# Shaping a minibinder against a bacterial Holliday junction resolvase

A phenylalanine stands out at this site as the only residue contributed by a strand. The rest of the surface comes from loops and a helix. The target is a bacterial Holliday junction resolvase, an enzyme that cuts four-way DNA junctions, and the binder is a helical protein of 81 residues. All structures and binding effects described here came from computer prediction, not from laboratory measurement.

Target sequence: MSSRNKAKGTRFETDVVNFINENKPYNVERRALSGANDKGDIIGVPDFALECKNVKDWSKQLGAFVQEAEIEAGNAGVPFGAVVIKKRNSNTSRSYVVMSLEKFVELMP

Starting binder: GPEEYRKRPLTEKELIQVFHARMALYHAIEANKEKLKTLEDFEALFEEVFEEAKKKLNADLIEGYREELYQEALKYWEKMR

This is the structural model for those sequences.
Amino acid sequence: MSSRNKAKGTRFETDVVNFINENKPYNVERRALSGANDKGDIIGVPDFALECKNVKDWSKQLGAFVQEAEIEAGNAGVPFGAVVIKKRNSNTSRSYVVMSLEKFVELMP
Amino acid sequence: GPEEYRKRPLTEKELIQVFHARMALYHAIEANKEKLKTLEDFEALFEEVFEEAKKKLNADLIEGYREELYQEALKYWEKMR
């Protein structure tokens, strides 16, 4: 991965962390890249492993990204995995959150 | 009993139930934030919501996680205040 692409991903992760902390009383942090087991990019969101993607061809890769997030949820011992996808030329608040329909139904009361 | 759920990793279905108990607590705290003035107020709300969660979910599982759910809910309320 090029250092420009790594920097874009790191900035997006930080933006997602900041957005969550601004809107929820959590203490969310980025997970350190080195030494992190495949447990997701973000620490501190209850019950969720979140994987952040800031890439051009994300729509072609949704199935693989969701599967990755679900595996990371299992590794982290949480029930839900979701992918947070950067929407081009938009505020971080407009990012997409993608999960399987099966898991989305489990969120419902 | 409740303690058995603390002796092993929870299954996915069990984790989902704990999730629902946690969300019920957080939503109740948010809905009642103007009424929660003292620790006594908070603890009364916690007990009401926690006992309702036990009725809806696996009671032994939820009871086994009482202390964890209490501390998480307390932290949530304190940060929201």
């Amino acid at each position: 991965m090029s250092s420009r692409n790594k920097a874009k991903g790191t900035r997006f992760e930080t933006d997602v962390v900041n957005f969550i902390n601004e809107n929820k009383p959590y203490n969310v942090e980025r997970r350190a890249l080195s030494g992190a087991n495949d447990k997701g990019d973000i620490i501190g969101v209850p019950d969720f492993a979140l994987e952040c993607k800031n890439v051009k061809d994300w729509s072609k890769q949704l199935g693989a990204f969701v599967q990755e997030a679900e595996i990371e949820a299992g590794n982290a011992g949480v029930p839900f995995g979701a992918v947070v996808i950067k929407k081009r030329n938009s505020n971080t608040s407009r990012s997409y959150v993608v999960m399987s329909l099966e898991k989305f139904v489990e969120l419902m009361p | 009993g409740p303690e058995e759920y603390r002796k092993r990793p929870l299954t996915e279905k069990e984790l989902i139930q704990v999730f629902h108990a946690r969300m019920a607590l957080y939503h109740a705290i948010e809905a009642n934030k103007e009424k929660l003035k003292t620790l006594e107020d908070f603890e009364a709300l916690f007990e009401e919501v926690f006992e309702e969660a036990k009725k809806k979910l696996n009671a032994d599982l939820i009871e086994g996680y009482r202390e964890e759910l209490y501390q998480e809910a307390l932290k949530y309320w304190e940060k929201m205040r």

The starting binder met the target through its second helix, which ran past target P79, F80, D47 and L107, and its fourth, which lay against target P25 and Y26. Each trial made one or more replacements in the best design so far, called the reference. Replacements always refer to the binder.

## Trial 1: E12H+L15K+Y26F

In the binder's second helix, E12 formed a salt bridge with target K103, L15 lay against target V78 and P79, and Y26 only grazed the target's own Y26 and P46. With these replacements, the complex was predicted to be more stable, and the variant became the reference.

H12 rested against target P79, K103 and E106 and hydrogen-bonded to E106. K15 lay along target G77 and P79, with a hydrogen bond to the G77 backbone, while F26 settled against target Y26. Histidine and lysine can each combine packing with hydrogen bonding, which may suit this partly polar surface, but the credit could not be divided among the replacements.

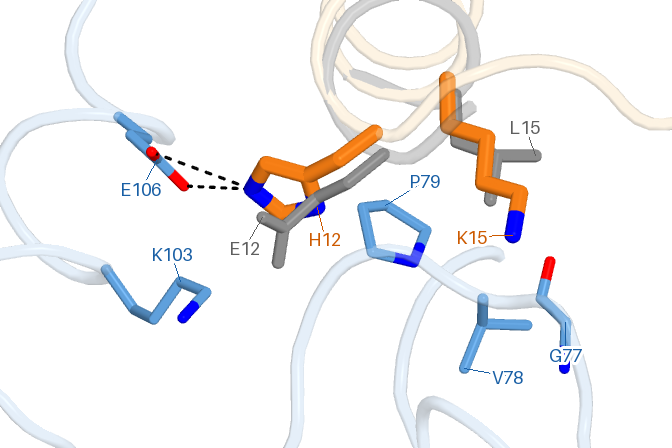
E12H and L15K are shown near target G77, V78, P79, K103 and E106, with old side chains gray, new ones orange and target residues blue. Here and below, any dashes link polar atoms that lie close in one sampled model; the discussion ignores those that don't recur across predictions.

## Trial 2: F19W+H20R+K79L

Binder F19 sat against target D47, F80 and L107. H20 touched target L107 and hydrogen-bonded to the backbone of target E106, while K79, in the fourth helix, lay on target P25 and Y26. This variant was predicted to be strongly destabilizing for binding.

It had no reliable placement on the target, so its contacts could not be read. Tryptophan and arginine may have been too large for these spots, though K79L could also have contributed.

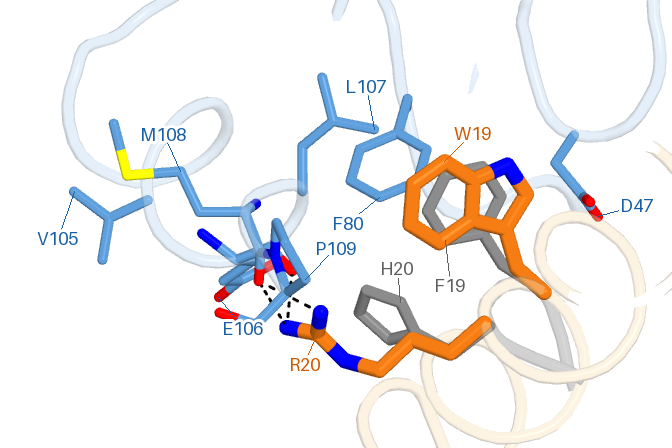
F19W and H20R appear with target D47, F80, E106 and L107.

## Trial 3: H12M

Binder H12 touched target P79, K103 and E106, with a hydrogen bond to the glutamate. The computed verdict on methionine was that binding worsened.

M12 lay against target G77, V78 and P79, having left K103 and E106. Methionine cannot donate a side-chain hydrogen bond, and extra packing on the loop apparently did not repay the lost link to the target's helix.

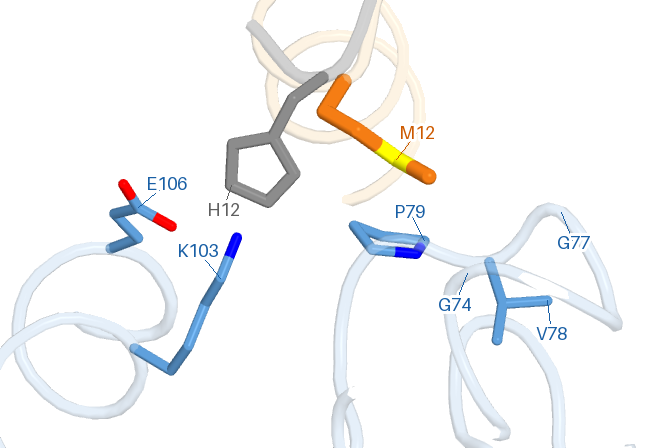
H12M is drawn among target G77, V78, P79, K103 and E106.

## Trial 4: K15S

Binder K15 stretched along target G77 and P79 and hydrogen-bonded to the G77 backbone. The predicted binding call for serine was a loss.

S15 touched only target P79. Serine can form hydrogen bonds, but it was probably too short to reach G77 or cover much of the loop.

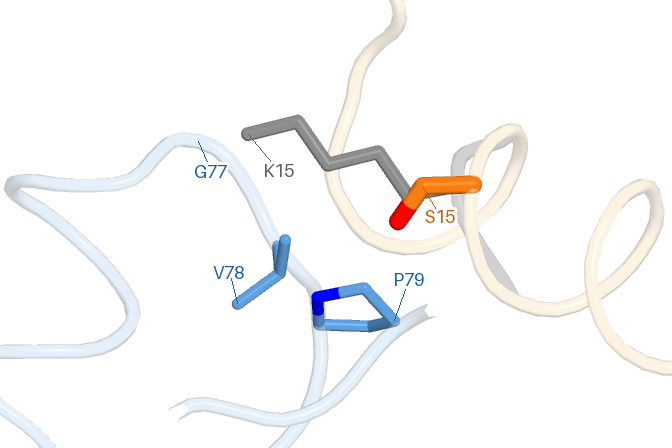
K15S is seen beside target G77, V78 and P79.

## Trial 5: F19T+R22L+F26D

Along the binder's second helix, F19 contacted target D47, F80 and L107, R22 made a salt bridge with target D47, and F26 leaned on target Y26. Given these replacements, the complex was expected to be far less stable.

No dependable pose emerged. Two aromatic rings and a charge pair had gone at once, and any of those losses might have been responsible.

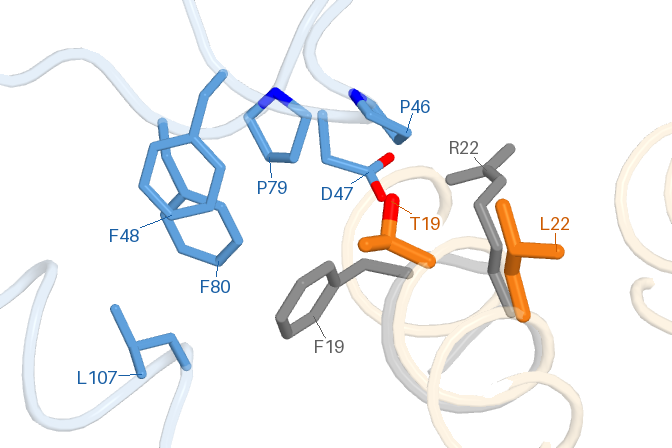
F19T and R22L, laid onto the earlier design's pose, are shown near target P46, D47, F80 and L107.

## Trial 6: K15L+I16L+F19H

Binder K15 hydrogen-bonded to the target G77 backbone, I16 touched target E106, and F19 lay against target D47, F80 and L107. The combination was modelled as destabilizing for binding.

L15 rested on target V78 and P79 without the hydrogen bond, and L16 touched target F80 and E106. H19 stayed against target D47 and F80 and hydrogen-bonded to D47, but no longer reached L107. Binder E30 also lost its salt bridge with target K24. A smaller, more polar ring may have served the greasy F80 and L107 surface less well, although H19 was not tested alone.

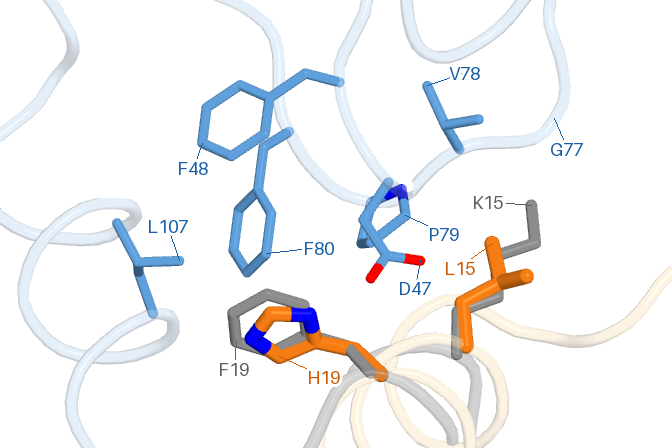
F19H and K15L are pictured with target D47, G77, V78, P79, F80 and L107.

## Trial 7: K15L+F19R+M23L

Binder K15 lay along target G77 and P79, F19 met target D47, F80 and L107, and M23 just brushed target D47. Predicted binding worsened greatly.

The variant could not be placed with confidence. Since L15 had allowed a pose in trial 6, suspicion fell more on R19, which would bring a charge to a largely nonpolar spot, or on L23.

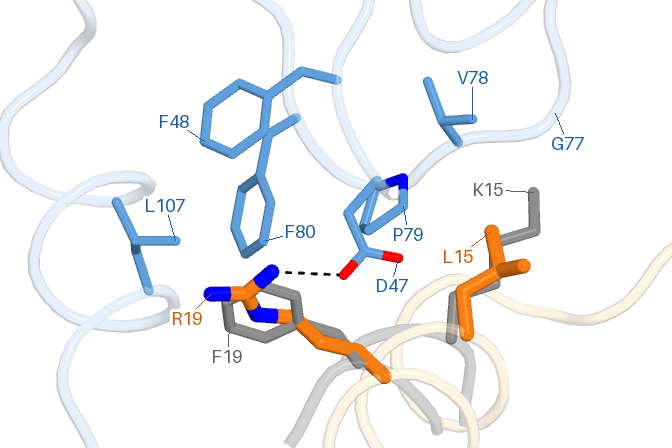
F19R and K15L appear beside target D47, G77, P79, F80 and L107.

## Trial 8: F19N+H20M+F26V

Binder F19 and H20 both touched target L107, with F19 also on target D47 and F80 and H20 hydrogen-bonded to the target E106 backbone. Binder F26 lay on target Y26. The computed call was a large loss of binding.

The pose was too uncertain to interpret. Asparagine and valine offer less surface than phenylalanine, and methionine cannot repeat histidine's hydrogen bond, so several causes were plausible.

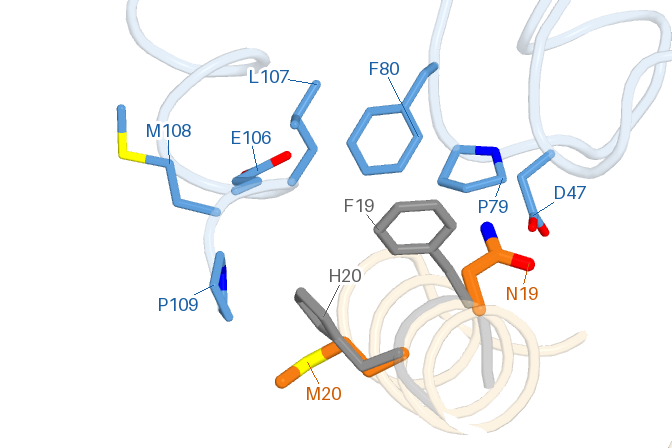
F19N and H20M are laid onto the earlier design's pose near target D47, F80, E106 and L107.

## Trial 9: F19P+R22S+F26Y

Binder F19 and R22 both met target D47, by packing and by a salt bridge respectively. F19 also touched target F80 and L107, and F26 touched target Y26. Once the binder carried these replacements, the complex was predicted to be much less stable.

No trustworthy arrangement was found. Proline tends to disrupt a helix and serine cannot form a salt bridge. Either seemed a likelier cause than restoring the starting tyrosine.

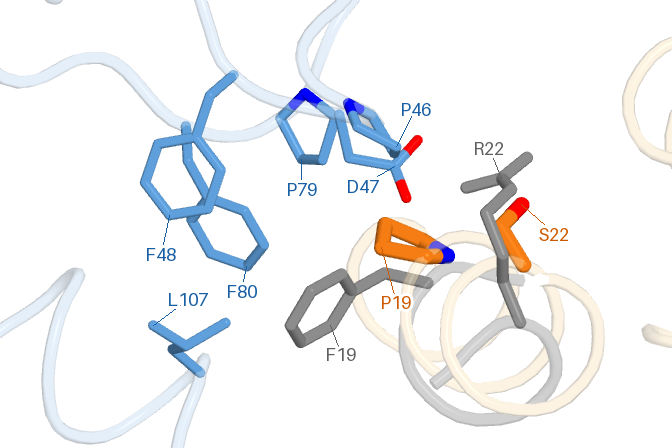
F19P and R22S are drawn with target P46, D47, F80 and L107.

## Trial 10: M80A

Binder M80, at the end of the fourth helix, rested on target P25. Alanine was predicted to be roughly neutral for binding, and the reference was kept.

A80 still touched target P25, suggesting that a methyl group was enough there. The salt bridge between binder E30 and target K24 disappeared at no evident cost.

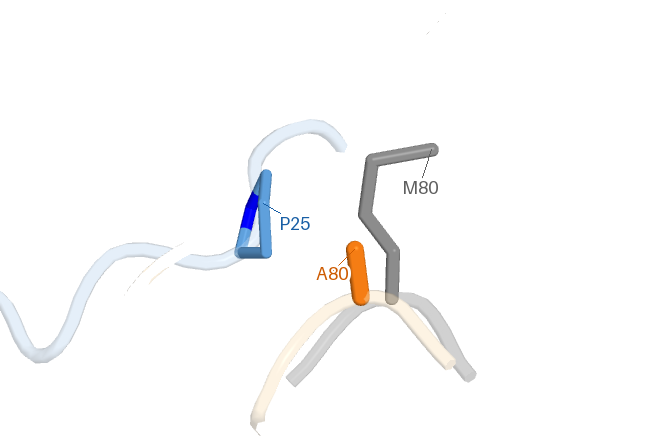
M80A is shown next to target P25.

## Trial 11: H12R+F19V+K79D

Binder H12 hydrogen-bonded to target E106, F19 sat against target D47, F80 and L107, and K79 lay on target P25 and Y26. By the computed verdict, binding worsened sharply.

There was no reliable pose to inspect. Valine would cover less of the nonpolar patch, and arginine might be repelled by target K103, but neither these effects nor the charge reversal at binder position 79 was isolated.

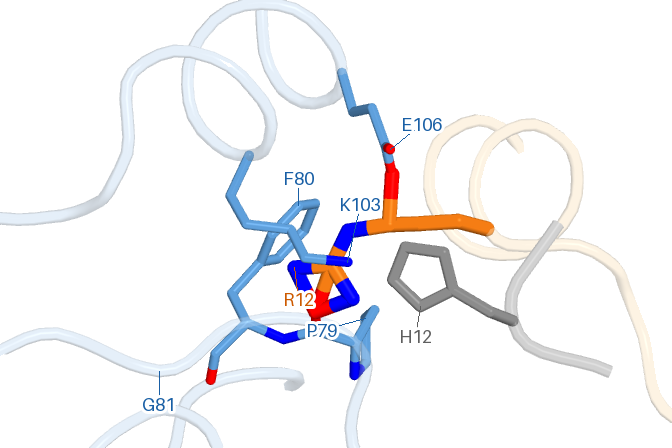
H12R appears among target P79, F80, K103 and E106.

## Trial 12: R22M

Binder R22, in the second helix, formed a salt bridge with target D47. The predicted call for methionine was a large loss of binding.

This replacement alone left the binder without a dependable pose. Methionine keeps much of arginine's length but has no charge, which pointed to the salt bridge as an anchor. Its removal could also have been enough to explain trials 5 and 9.

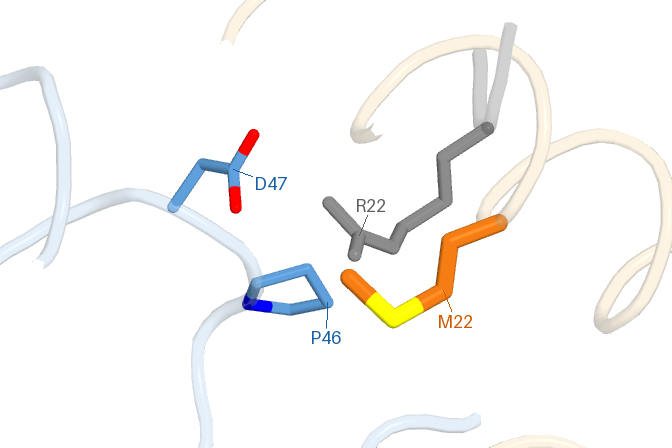
R22M is seen with target P46 and D47.

## Trial 13: K15Q+I16V+H27R

Binder K15 hydrogen-bonded to the target G77 backbone, I16 touched target E106, and H27 had no lasting contact with the target. With these replacements, the complex was expected to be about as stable as before, and the reference stayed.

Q15 preserved the hydrogen bond and lay on target V78 and P79. V16 touched target F80 as well as E106, while R27 made no consistent contact. Glutamine could evidently reach the same backbone as lysine, although the even result might have hidden opposing effects.

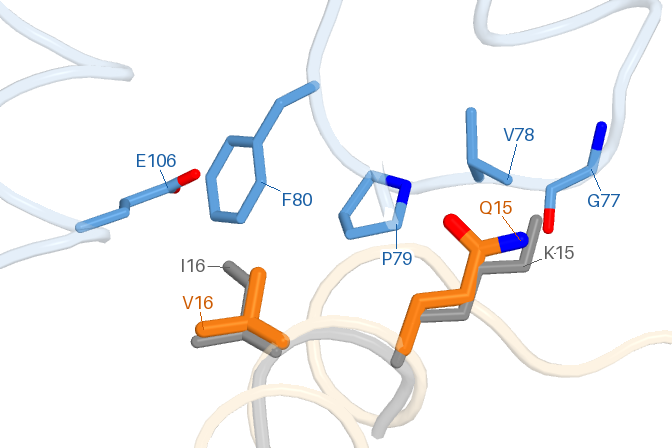
K15Q and I16V are pictured near target G77, V78, P79, F80 and E106.

## Trial 14: H12W+H20M+Y76I

Binder H12 and H20 hydrogen-bonded to target E106, and Y76, in the fourth helix, lay against target P25 and Y26. The set was modelled as severely destabilizing for binding.

The binder's position could not be established. Disturbing both histidines while removing an aromatic ring from the other helix may have weakened both parts of the interface.

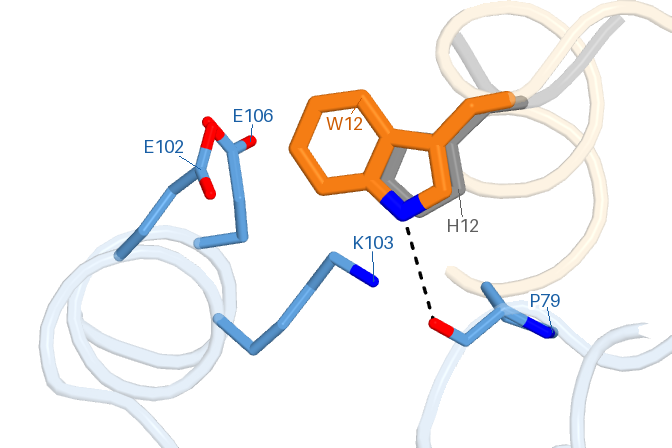
H12W is drawn beside target P79, E102, K103 and E106.

## Trial 15: K15Y+M23L+E30D

Binder K15 lay along target G77 and P79, M23 skimmed target D47, and E30 formed a salt bridge with target K24. The predicted verdict was much worse binding.

No convincing pose resulted. The E30 bridge had seemed dispensable in trial 10, leaving the bulky tyrosine or the branched leucine as likelier causes. M23L had also been present in trial 7, but was never tested alone.

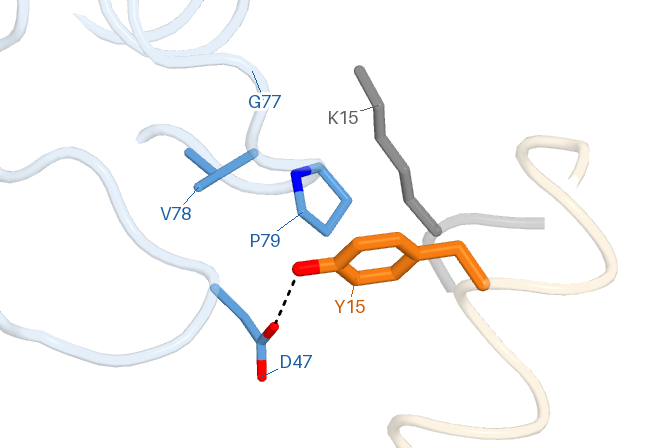
K15Y is shown with target D47, G77, V78 and P79.

## Trial 16: I16V

Binder I16, in the second helix, touched target E106. The computed binding call for valine was a gain, and this variant became the reference.

V16 contacted both target F80 and E106. Removing one carbon may have let the helix sit more snugly. Leucine had made the same contacts in trial 6, amid other replacements, so touching F80 did not guarantee a gain. The result also suggested that K15Q, H27R or both had offset valine's benefit in trial 13.

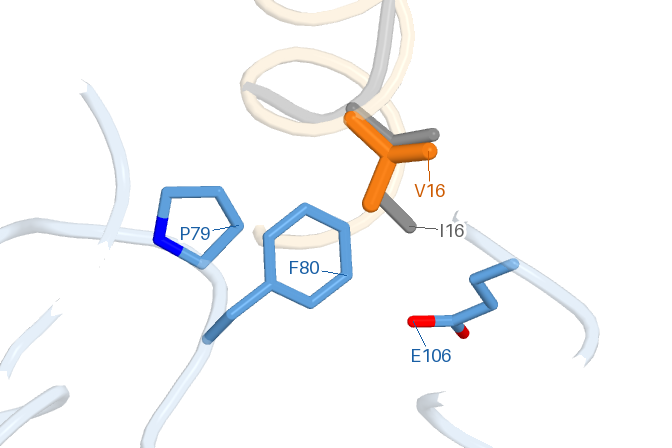
I16V appears near target P79, F80 and E106.

## Trial 17: I29A+E47D+M80A

Binder I29, in the second helix, and E47, in the third, had no lasting target contacts, while M80 rested on target P25. With these replacements, the complex was predicted to be more stable, and the variant became the reference.

Binder A29 and D47 likewise made no consistent contact, and A80 stayed on target P25. Binder F26 gained contact with target P46, while E30 lost its bridge to target K24. M80A had been about neutral on an earlier reference, so the other replacements may have subtly adjusted the binder's helices. The contacts did not settle the cause.

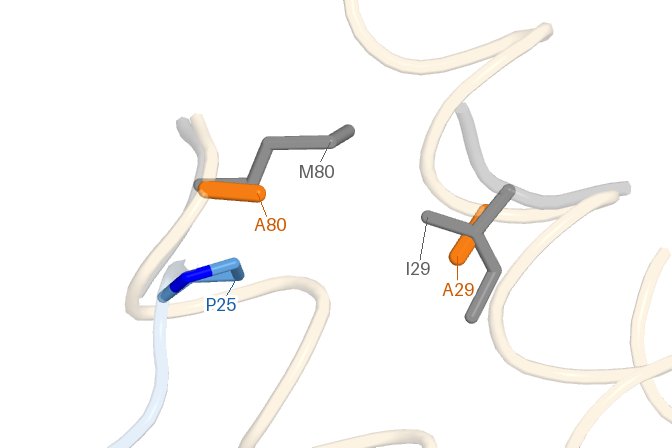
M80A and I29A are drawn with target P25.

## Trial 18: H20T+R22N+Y76I

Binder H20 touched target L107 and hydrogen-bonded to the target E106 backbone, R22 paired with target D47, and Y76 lay on target P25 and Y26. The variant was predicted to be heavily destabilizing for binding.

It had no reliable pose. Given trial 12, losing the arginine's charge might have sufficed, so the separate effects of H20T and Y76I remained unknown.

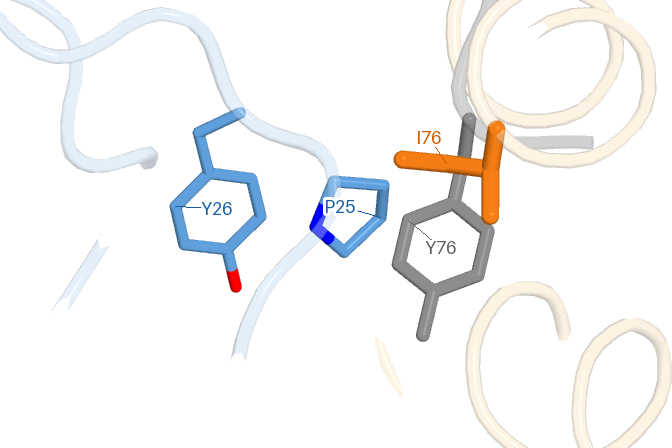
Y76I is seen beside target P25 and Y26.

## The resulting design

The best design came from trial 17 and carried E12H+L15K+I16V+Y26F+I29A+E47D+M80A. It was predicted to bind far better than the starting binder, with a confidently modelled interface.

Final binder: GPEEYRKRPLTHKEKVQVFHARMALFHAAEANKEKLKTLEDFEALFDEVFEEAKKKLNADLIEGYREELYQEALKYWEKAR

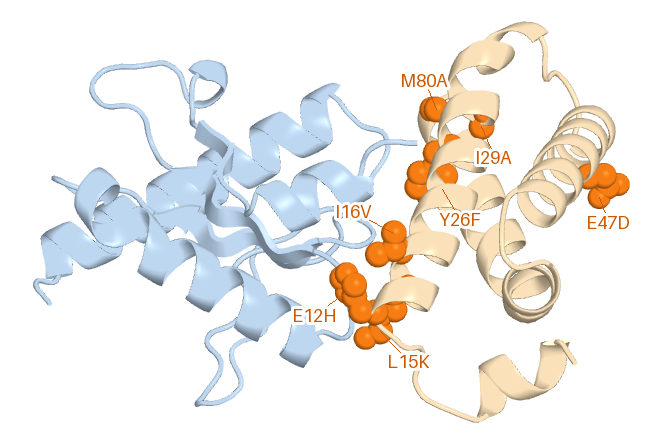
The whole final complex shows the target in pale blue, the binder in pale orange and the side chains that differ from the start as orange spheres.

## What this target wants from a binder

The predictions favor a helix that presents a positive charge to target D47, supplied here by binder R22, next to a phenylalanine at position 19 against target D47, F80 and L107. The arginine had direct support from a single replacement. Every variant that changed F19 fared worse, but each carried other replacements too.

Along the same binder helix, the predictions favor histidine over methionine at position 12, where it hydrogen-bonded to target E106, and valine over isoleucine at 16. Position 15 seemed to suit a long, flexible, polar side chain along target G77 and P79, although its hydrogen bond was absent from the final model. Binder H20 against target E106 and L107, F26 against target Y26 and P46, and Y76 and K79 by target P25 completed the interface and appeared worth keeping, on evidence from combined replacements only. Alanine sufficed at binder position 80, and the salt bridge to target K24 appeared optional.

The modelled results argue most clearly against removing the charge at binder position 22, putting methionine at 12 or shortening 15 to serine. More tentatively, they discourage replacing F19 or H20, or introducing bulky aromatic side chains at 12 and 15.